# A minibinder at the helical face of a TIGR03899 family protein

Target, a TIGR03899 family protein from Psychrosphaera haliotis (possibly a single domain): MQRTVTRLACTKLWSKILSVELVQQGSFSYRSLKTLSELGTKEAKIFYKAVRLMCRFNEEHSGRLLTGLYKKPTLINIFSSSGKVSLNLNQFGLSYTHLISLAELGLIHQQEIESAPYNSKDTLKLSQNKQSFDVVVKQKDVVFTYYKLTPSGYELSRLVNPPNDSDFINYLLRDFGDLLSGNYDVTTKA

Starting minibinder, 65 residues: MKELLKRMAKALADFAVISEQEDELIEQLKEIVKDNEDDEEVEEIAKAFLELVKEGIEEFKKEEN

In silico complex, binder last:
């Protein structure tokens, strides 16, 4: 009990310094501050790359690291490979080993997640850092796959301010072209 | 306590250098020190943190060599 009270007092002082005065964002949780103290230079670089590639869906605050898009199989299409696209994050500097490191640090969830299914004509706003654009789903039962930031990952992602990665956005729209429609040239600087 | 604060300063410095925002971070920390000159305990911690961040920035740049 005494040690717990002492730690709370110290954490409150650090939270005041870091959250209100140093980074001018909301308070950091104790878990986020502990994670920050455990990051080495290599891990910081890996995390920066991951945050740079993340997209937010609609009005959500936390980023998603997209890995693919596919149409859910039915009895009719179970033998077809058309429509499924897997992104190669490695060509943008994120290897599978990097993702494991981020998950072990508690910055992303370990499991690749599937979105709820989207249907034809559904509209989705994708936001990357300071840009957003509308995407329209072209087929039924379309599912995105992605890794998601943990709560600590989200809080710490606010310490980085990467530029938009137009090469990744253009790659995303090309590779999803059979399932989605959007601008082919998203280099418009809004 | 001191070791934990040092590690946090290093990580923040790393993010600042990677993001090319080290000058902005330093200026923000200087303003925090100035804004808290009336609270000796907070000012002392802010000054110590500023120095640790400066050290972290220098350390990052040495690691690149």
């Amino acid at each position: 009990m005494q040690r717990t009270v002492t730690r709370l007092a110290c954490t409150k002082l650090w939270s005041k310094i870091l959250s209100v005065e140093l980074v001018q964002q909301g308070s950091f949780s104790y878990r986020s501050l502990k994670t920050l103290s455990e990051l080495g230079t290599k891990e910081a670089k890996i995390f920066y790359k991951a945050v740079r590639l993340m997209c937010r869906f609609n009005e959500e605050h936390s980023g998603r690291l997209l890995t693919g898009l596919y149409k859910k199989p039915t009895l009719i299409n179970i033998f077809s490979s058309s429509g499924k696209v897997s992104l190669n994050l490695n060509q943008f500097g994120l290897s599978y080993t990097h993702l494991i490191s981020l998950a072990e640090l508690g910055l992303i969830h370990q499991q690749e997640i599937e979105s709820a299914p989207y249907n034809s004509k559904d509209t989705l706003k994708l936001s990357q850092n300071k840009q957003s654009f509308d995407v329209v789903v072209k087929q039924k039962d379309v599912v995105f796959t992605y890794y998601k930031l943990t709560p600590s990952g989200y809080e710490l992602s606010r310490l980085v301010n990467p530029p938009n990665d137009s090469d990744f956005i253009n790659y995303l729209l090309r590779d999803f072209g059979d399932l989605l429609s959007g601008n082919y040239d998203v280099t418009t600087k809004a | 306590m001191k070791e934990l604060l040092k590690r946090m300063a290093k990580a923040l410095a790393d993010f600042a250098v990677i993001s090319e925002q080290e000058d902005e971070l330093i200026e923000q920390l200087k303003e925090i020190v100035k804004d808290n000159e009336d609270d000796e305990e907070v000012e002392e911690i802010a000054k110590a943190f500023l120095e640790l961040v400066k050290e972290g920035i220098e350390e990052f740049k040495k690691e690149e060599n």

The site comprised target helices bearing Trp14, Ile17, Leu36, Thr41, Lys45 and Leu159, together with neighbouring loops. The binder met it with three helices, with helix 1 supplying most of the contacts. All structures and outcomes here came from computation, and no affinity was measured. Each mutant was built on and compared with the best design so far, called the reference.

## The binder's loop and helix 1

The binder carrying E37K was predicted to underperform the reference, at this point the starting design. Binder Glu37 lay in a loop without a persistent target contact, yet the lysine mutant could not be placed reliably. The contacts did not explain this loss.

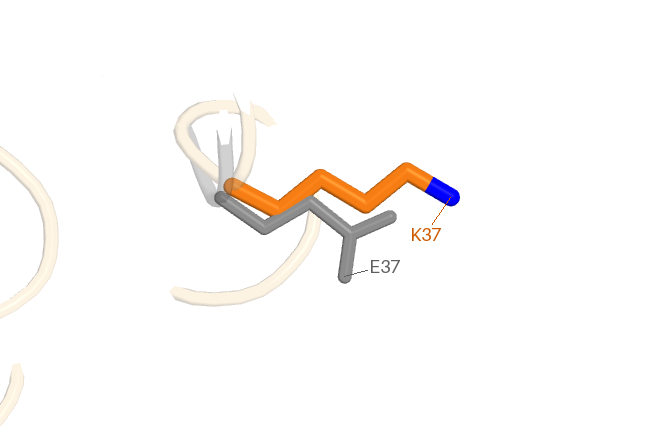
E37K overlaid on the earlier pose, with no target residue near enough to draw; close-ups show old side chains in gray, new ones in orange and target residues in blue. Throughout, dashed lines are the polar contacts of just the one model drawn; the text follows the consensus of the predictions, so the two can differ.

F15L was a predicted gain for binding and was carried forward. Binder Phe15, in helix 1, had rested against target Leu36, Leu39, Ala44, Phe47, Leu159 and Val160. Leucine gave up Leu36 and Phe47 but kept the rest, suggesting that this hydrophobic pocket accommodated a smaller aliphatic side chain more comfortably than a ring.

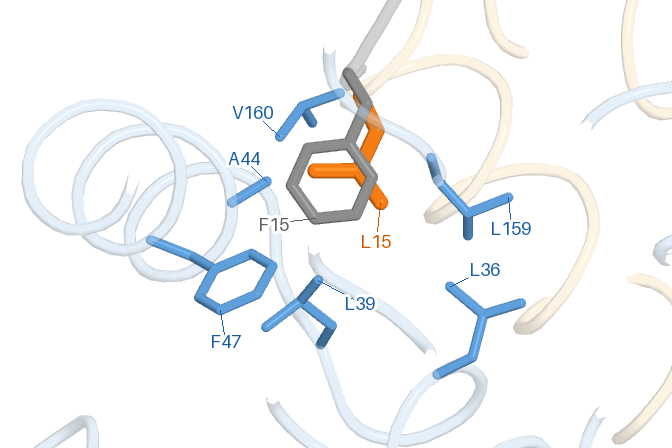
F15L among target Leu36, Leu39, Ala44, Phe47, Leu159 and Val160.

With D14E, Q21H and F60L, the modelled complex was much looser than with the reference. Binder Asp14 had hydrogen-bonded to target Thr41, Gln21 in helix 2 had grazed target residues 159 to 161, and Phe60 in helix 3 had lain against target Thr41 and Lys45. No reliable pose emerged, and the loss could not be assigned to one mutation.

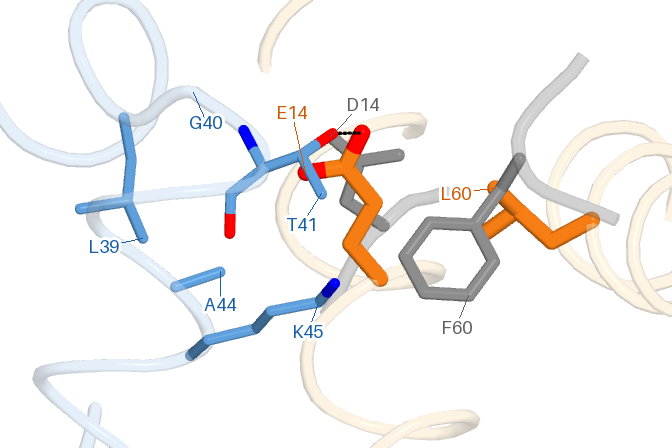
D14E and F60L near target Thr41, Ala44 and Lys45.

The combination R7E, L12M and D14G sharply reduced predicted target engagement and left the pose uncertain. In helix 1, Arg7 had hydrogen-bonded to the backbone of target Ser37, and Leu12 had contacted target Leu18, Leu22 and Leu159. Glycine also removed the Asp14 side chain and tends to destabilize helices, so several causes were plausible.

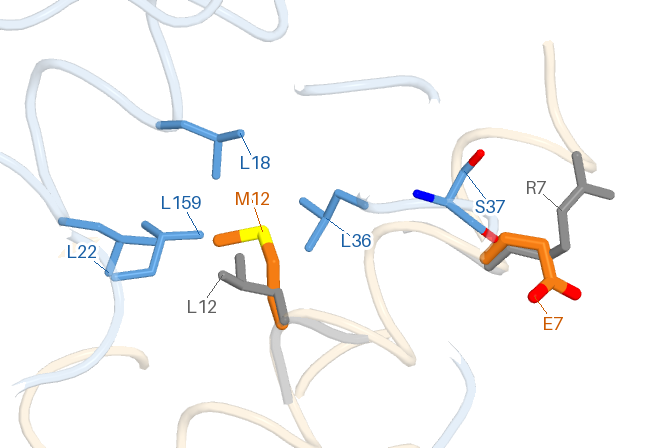
R7E and L12M overlaid on the earlier pose, near target Leu18, Leu22, Ser37 and Leu159.

## Target Thr41, Lys45 and the surrounding surface

E64Q lowered predicted affinity. Binder Glu64, near the end of helix 3, had formed a salt bridge with target Lys45, which the neutral glutamine only brushed. A new contact between binder Met1 and target Arg7 apparently did not make up for the lost charge pair.

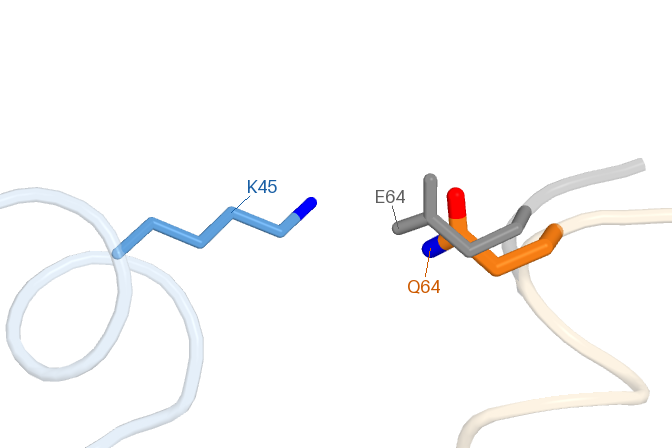
E64Q beside target Lys45.

The D14N mutant was predicted to fall far short of the reference. It had no dependable pose, although asparagine is nearly the size of aspartate and can also form hydrogen bonds. This single mutation suggested that the binder needed a charged acceptor at target Thr41, which lies at the start of a helix, where carboxylates are often favored.

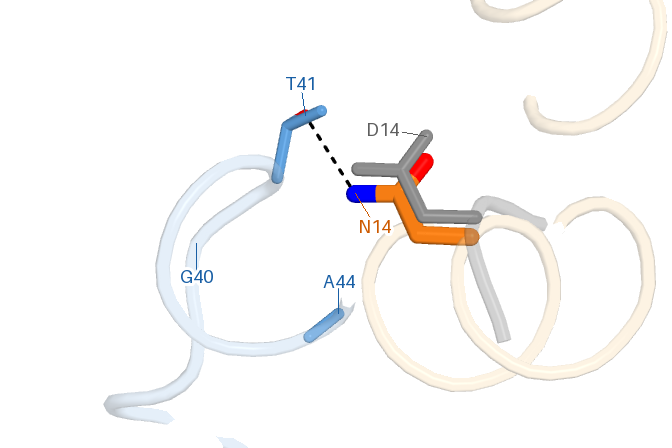
D14N near target Gly40, Thr41 and Ala44.

Together, D14E, I45L and F49L were a large predicted loss, with no credible placement on the target. In helix 3, Ile45 had contacted target Leu13 and Trp14, and Phe49 had contacted target Trp14 and Ile17. Glutamate kept the charge at binder position 14 but may have been too long for the Thr41 hydrogen bond; its effect was not isolated.

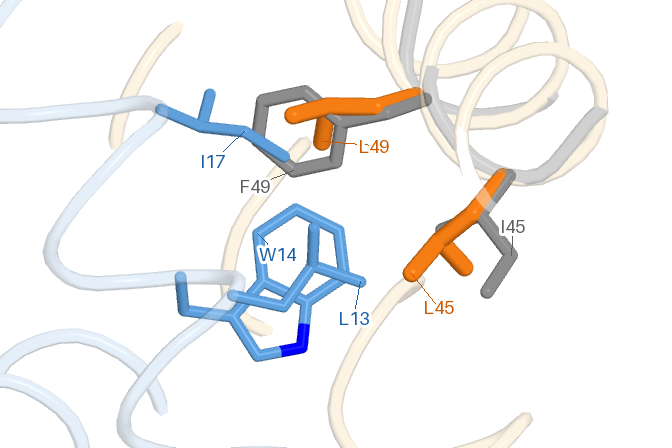
I45L and F49L overlaid on the earlier pose, beside target Leu13, Trp14 and Ile17.

The complex bearing S19Y, Q28N and I32K was expected to be far looser, and its geometry was unresolved. Ser19 in helix 1 had lightly touched target Tyr48 and residues 159 to 161. In helix 2, Gln28 had hydrogen-bonded to the backbone of target Glu21 and Leu22, while Ile32 lay against target Ile17 and Glu21. Crowding by tyrosine, a shortened amide or a charge beside Ile17 could each have contributed.

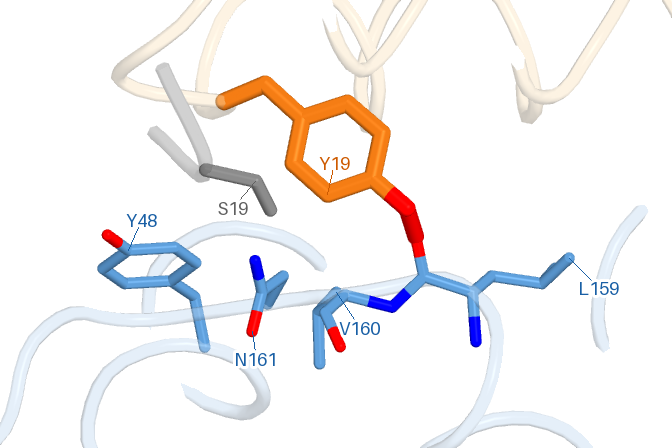
S19Y near target Tyr48, Leu159, Val160 and Asn161.

## Contacts along all three binder helices

K10L, E31M and I45L left predicted engagement comparable to the reference and were not retained. Binder position 10 lost its hydrogen bond to target Thr41, and position 31 made no lasting contact before or after. Leu45 kept target Leu13 and exchanged Trp14 for Ala9 and Cys10, while helix 2 gained contacts with target Lys16, Ile17 and Val20. The Lys10 hydrogen bond thus seemed dispensable, unless these gains masked its loss.

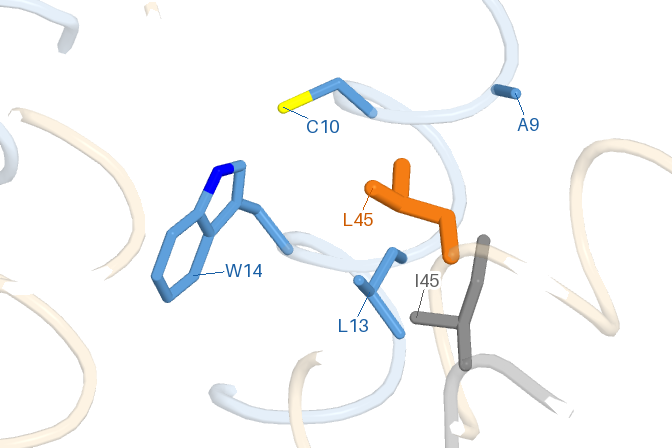
I45L near target Ala9, Cys10, Leu13 and Trp14.

R7Y, Q28E and I32V caused a steep drop in predicted affinity, with no trustworthy pose. They replaced the binder side chains that had hydrogen-bonded to the target backbone at Ser37 and at Glu21 and Leu22, and shortened the one against target Ile17. Glu28 cannot donate a hydrogen bond and might have been repelled by target Glu21, but the effects were inseparable.

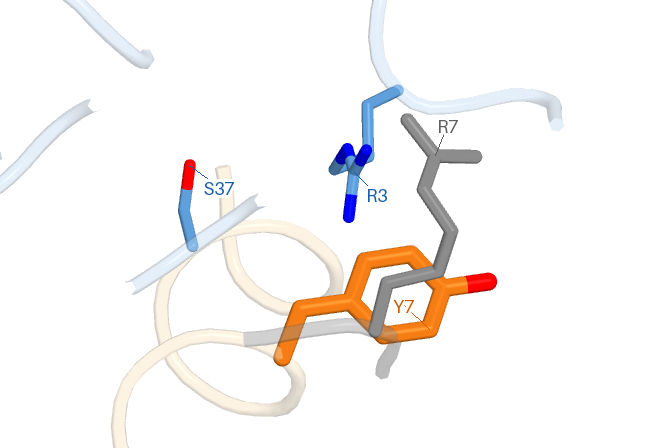
R7Y near target Arg3 and Ser37.

The binder carrying E64W was predicted to bind less well than the reference. Tryptophan lay against target Thr41 and Lys45 in place of the salt bridge, and the pose shifted. As with glutamine, the result suggested that this position was valued for its negative charge.

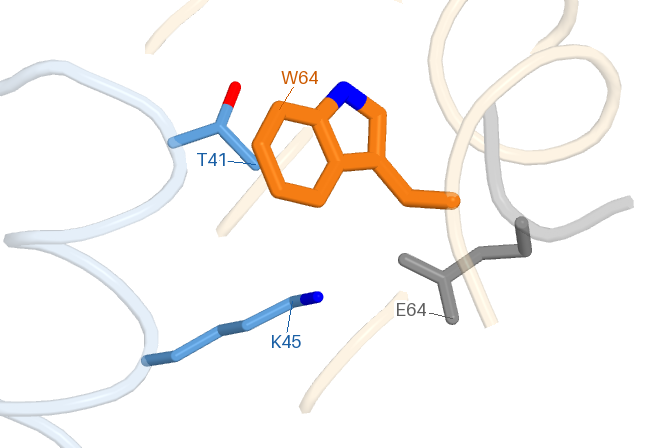
E64W near target Thr41 and Lys45, with the earlier binder overlaid on the new pose.

A11E was a large loss for predicted binding. Binder Ala11, in helix 1, had nestled against target Leu36 and Leu39, whereas the mutant could not be positioned with confidence. A longer, charged side chain probably found neither room nor a polar partner there.

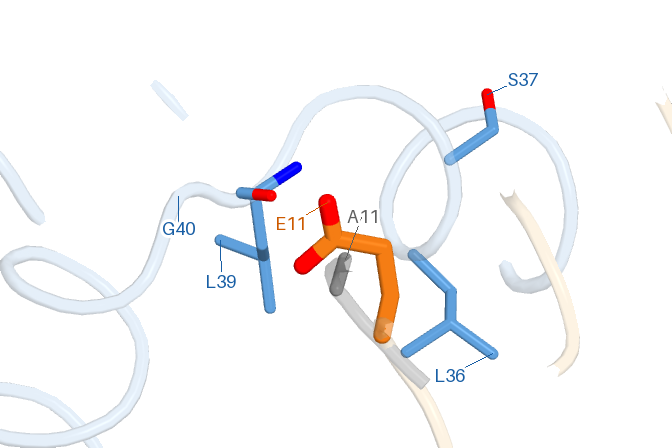
A11E near target Leu36, Ser37, Leu39 and Gly40.

## Target Trp14, Lys16 and Ile17

The modelled complex with N36S was tighter, and this mutant became the reference. Binder Asn36, in helix 2, had hydrogen-bonded to target Lys16, which serine scarcely reached. Binder Ile45 also lost its contact with target Leu13, so the contacts offered no explanation for the gain.

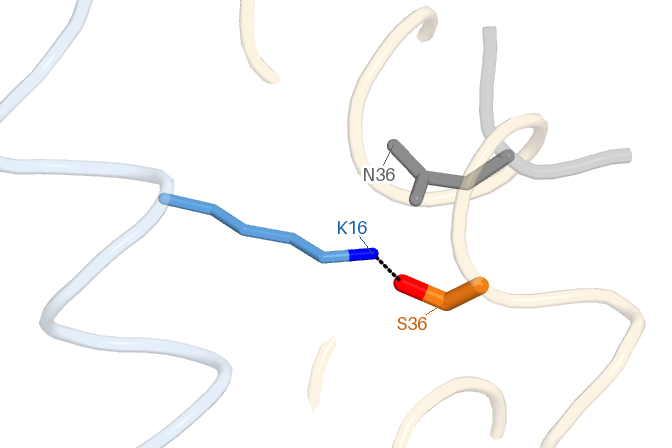
N36S beside target Lys16.

M8I with I45L improved predicted engagement, and both were kept. In helix 1, Ile8 retained the methionine's contacts with target Trp14 and Ser37 and traded Leu33 for Leu36. Binder Leu45 settled against target Ala9 and Cys10, which isoleucine had only skimmed. Binder Leu12 and Ser19 also gained target Leu36 and Tyr48, respectively, and binder Gln21 hydrogen-bonded to the target Leu159 backbone. The pair may have seated the helices better, though neither mutation was tested alone.

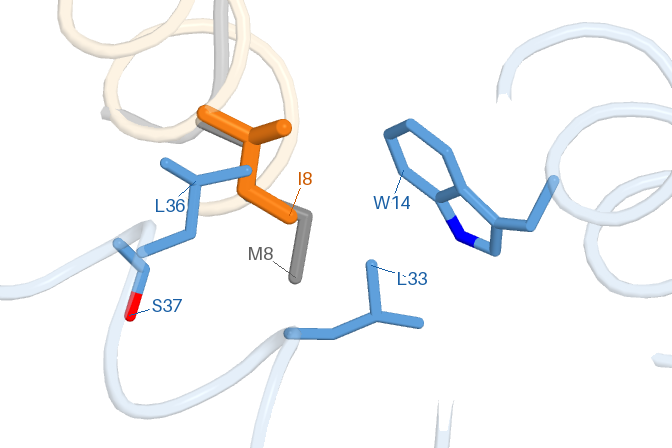
M8I among target Trp14, Leu33, Leu36 and Ser37.

D35S left predicted affinity about the same and was set aside. Binder position 35, in helix 2, kept its backbone hydrogen bond to target Lys16, and serine added one through its side chain, while binder Ser19 lost target Tyr48. The backbone contact may have made side-chain identity less important here.

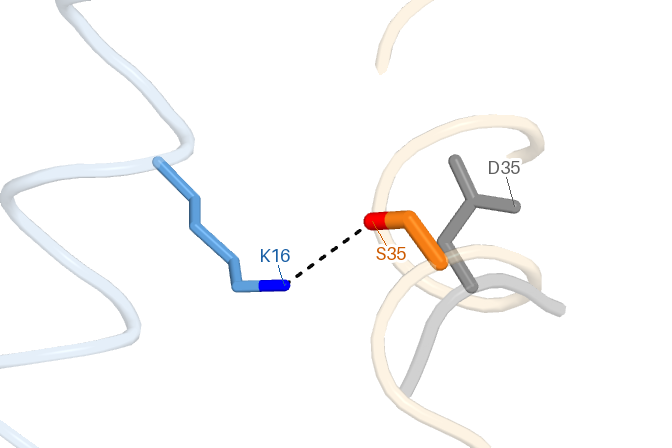
D35S beside target Lys16.

The F49L mutant was predicted to match the reference and was not adopted. Leucine kept target Ile17 but lost Trp14, and binder Glu41 parted from target Val5. An aromatic ring therefore appeared unnecessary at this helix 3 position.

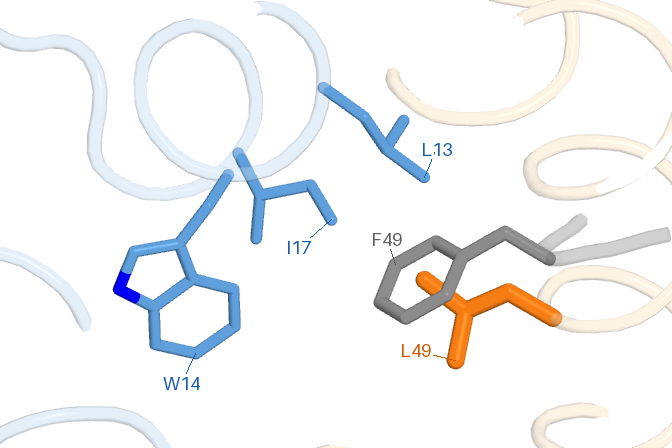
F49L near target Leu13, Trp14 and Ile17.

## The target's Asn161 loop and the face of binder helix 3

S19Q, V42M and N65Q together were a predicted gain and were carried forward. Binder Gln19 kept target Tyr48 and Val160 and added hydrogen bonds to the backbone of target Leu159 and Asn161. In helix 3, Met42 added target Leu13 to the valine's contacts with Ala9 and Lys12, while terminal position 65 stayed free. Binder Leu15 lost target Leu39 and Val160, and binder Gln21 lost its backbone hydrogen bond. The longer reach at positions 19 and 42 plausibly outweighed these losses, but the credit could not be divided.

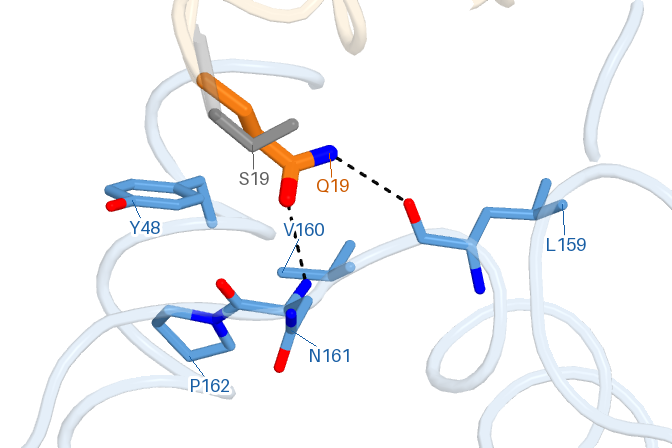
S19Q near target Tyr48, Leu159, Val160, Asn161 and Pro162.

With F49Y, the complex was predicted to be looser than with the reference. Like phenylalanine, tyrosine contacted target Ile17, but binder Leu29 lost its own contact with that residue. Since leucine had been tolerated, the added hydroxyl may have been too polar or bulky for this spot.

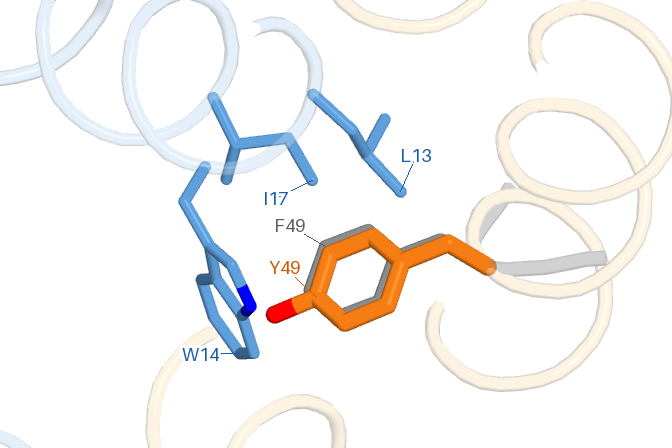
F49Y near target Leu13, Trp14 and Ile17.

## What the predictions favored at this site

The best design carried M8I, F15L, S19Q, N36S, V42M, I45L and N65Q. It had a confidently modelled interface and was predicted to bind far better than the starting design.

Final sequence: MKELLKRIAKALADLAVIQEQEDELIEQLKEIVKDSEDDEEMEELAKAFLELVKEGIEEFKKEEQ

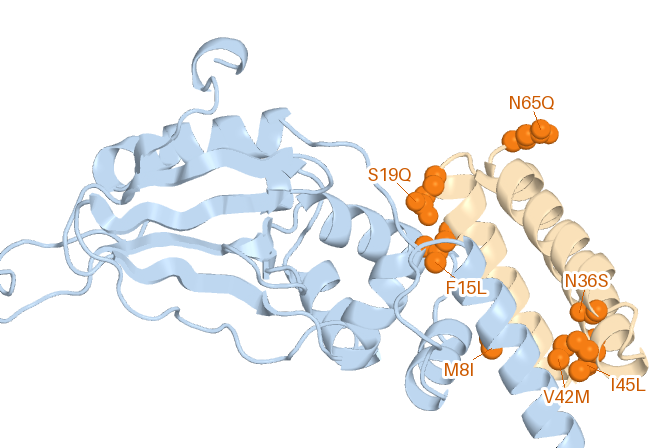
The final complex, with the target in pale blue, the binder in pale orange and side chains that differ from the start as orange spheres.

The predictions favored a largely aliphatic core on binder helix 1: Ile8 against target Trp14 and Leu36, a small Ala11 against Leu36, Leu12 against Leu18 and Leu159, and Leu15 against Ala44 and Leu159. They also favored two carboxylates, binder Asp14 at target Thr41 and binder Glu64 at target Lys45. Binder position 49 suited a nonpolar phenylalanine or leucine against target Ile17, and position 36 suited serine. Support for binder Ile8, for Gln19 at the target backbone, and for Met42 and Leu45 near target Ala9 came only from combined mutations.

The models disfavored neutralizing either carboxylate, placing glutamate at binder position 11 or tyrosine at 49, and reversing the charge at 37. Every mutant that altered binder Arg7, Gln28 or Ile32 also fared much worse in prediction, although those positions were never tested singly.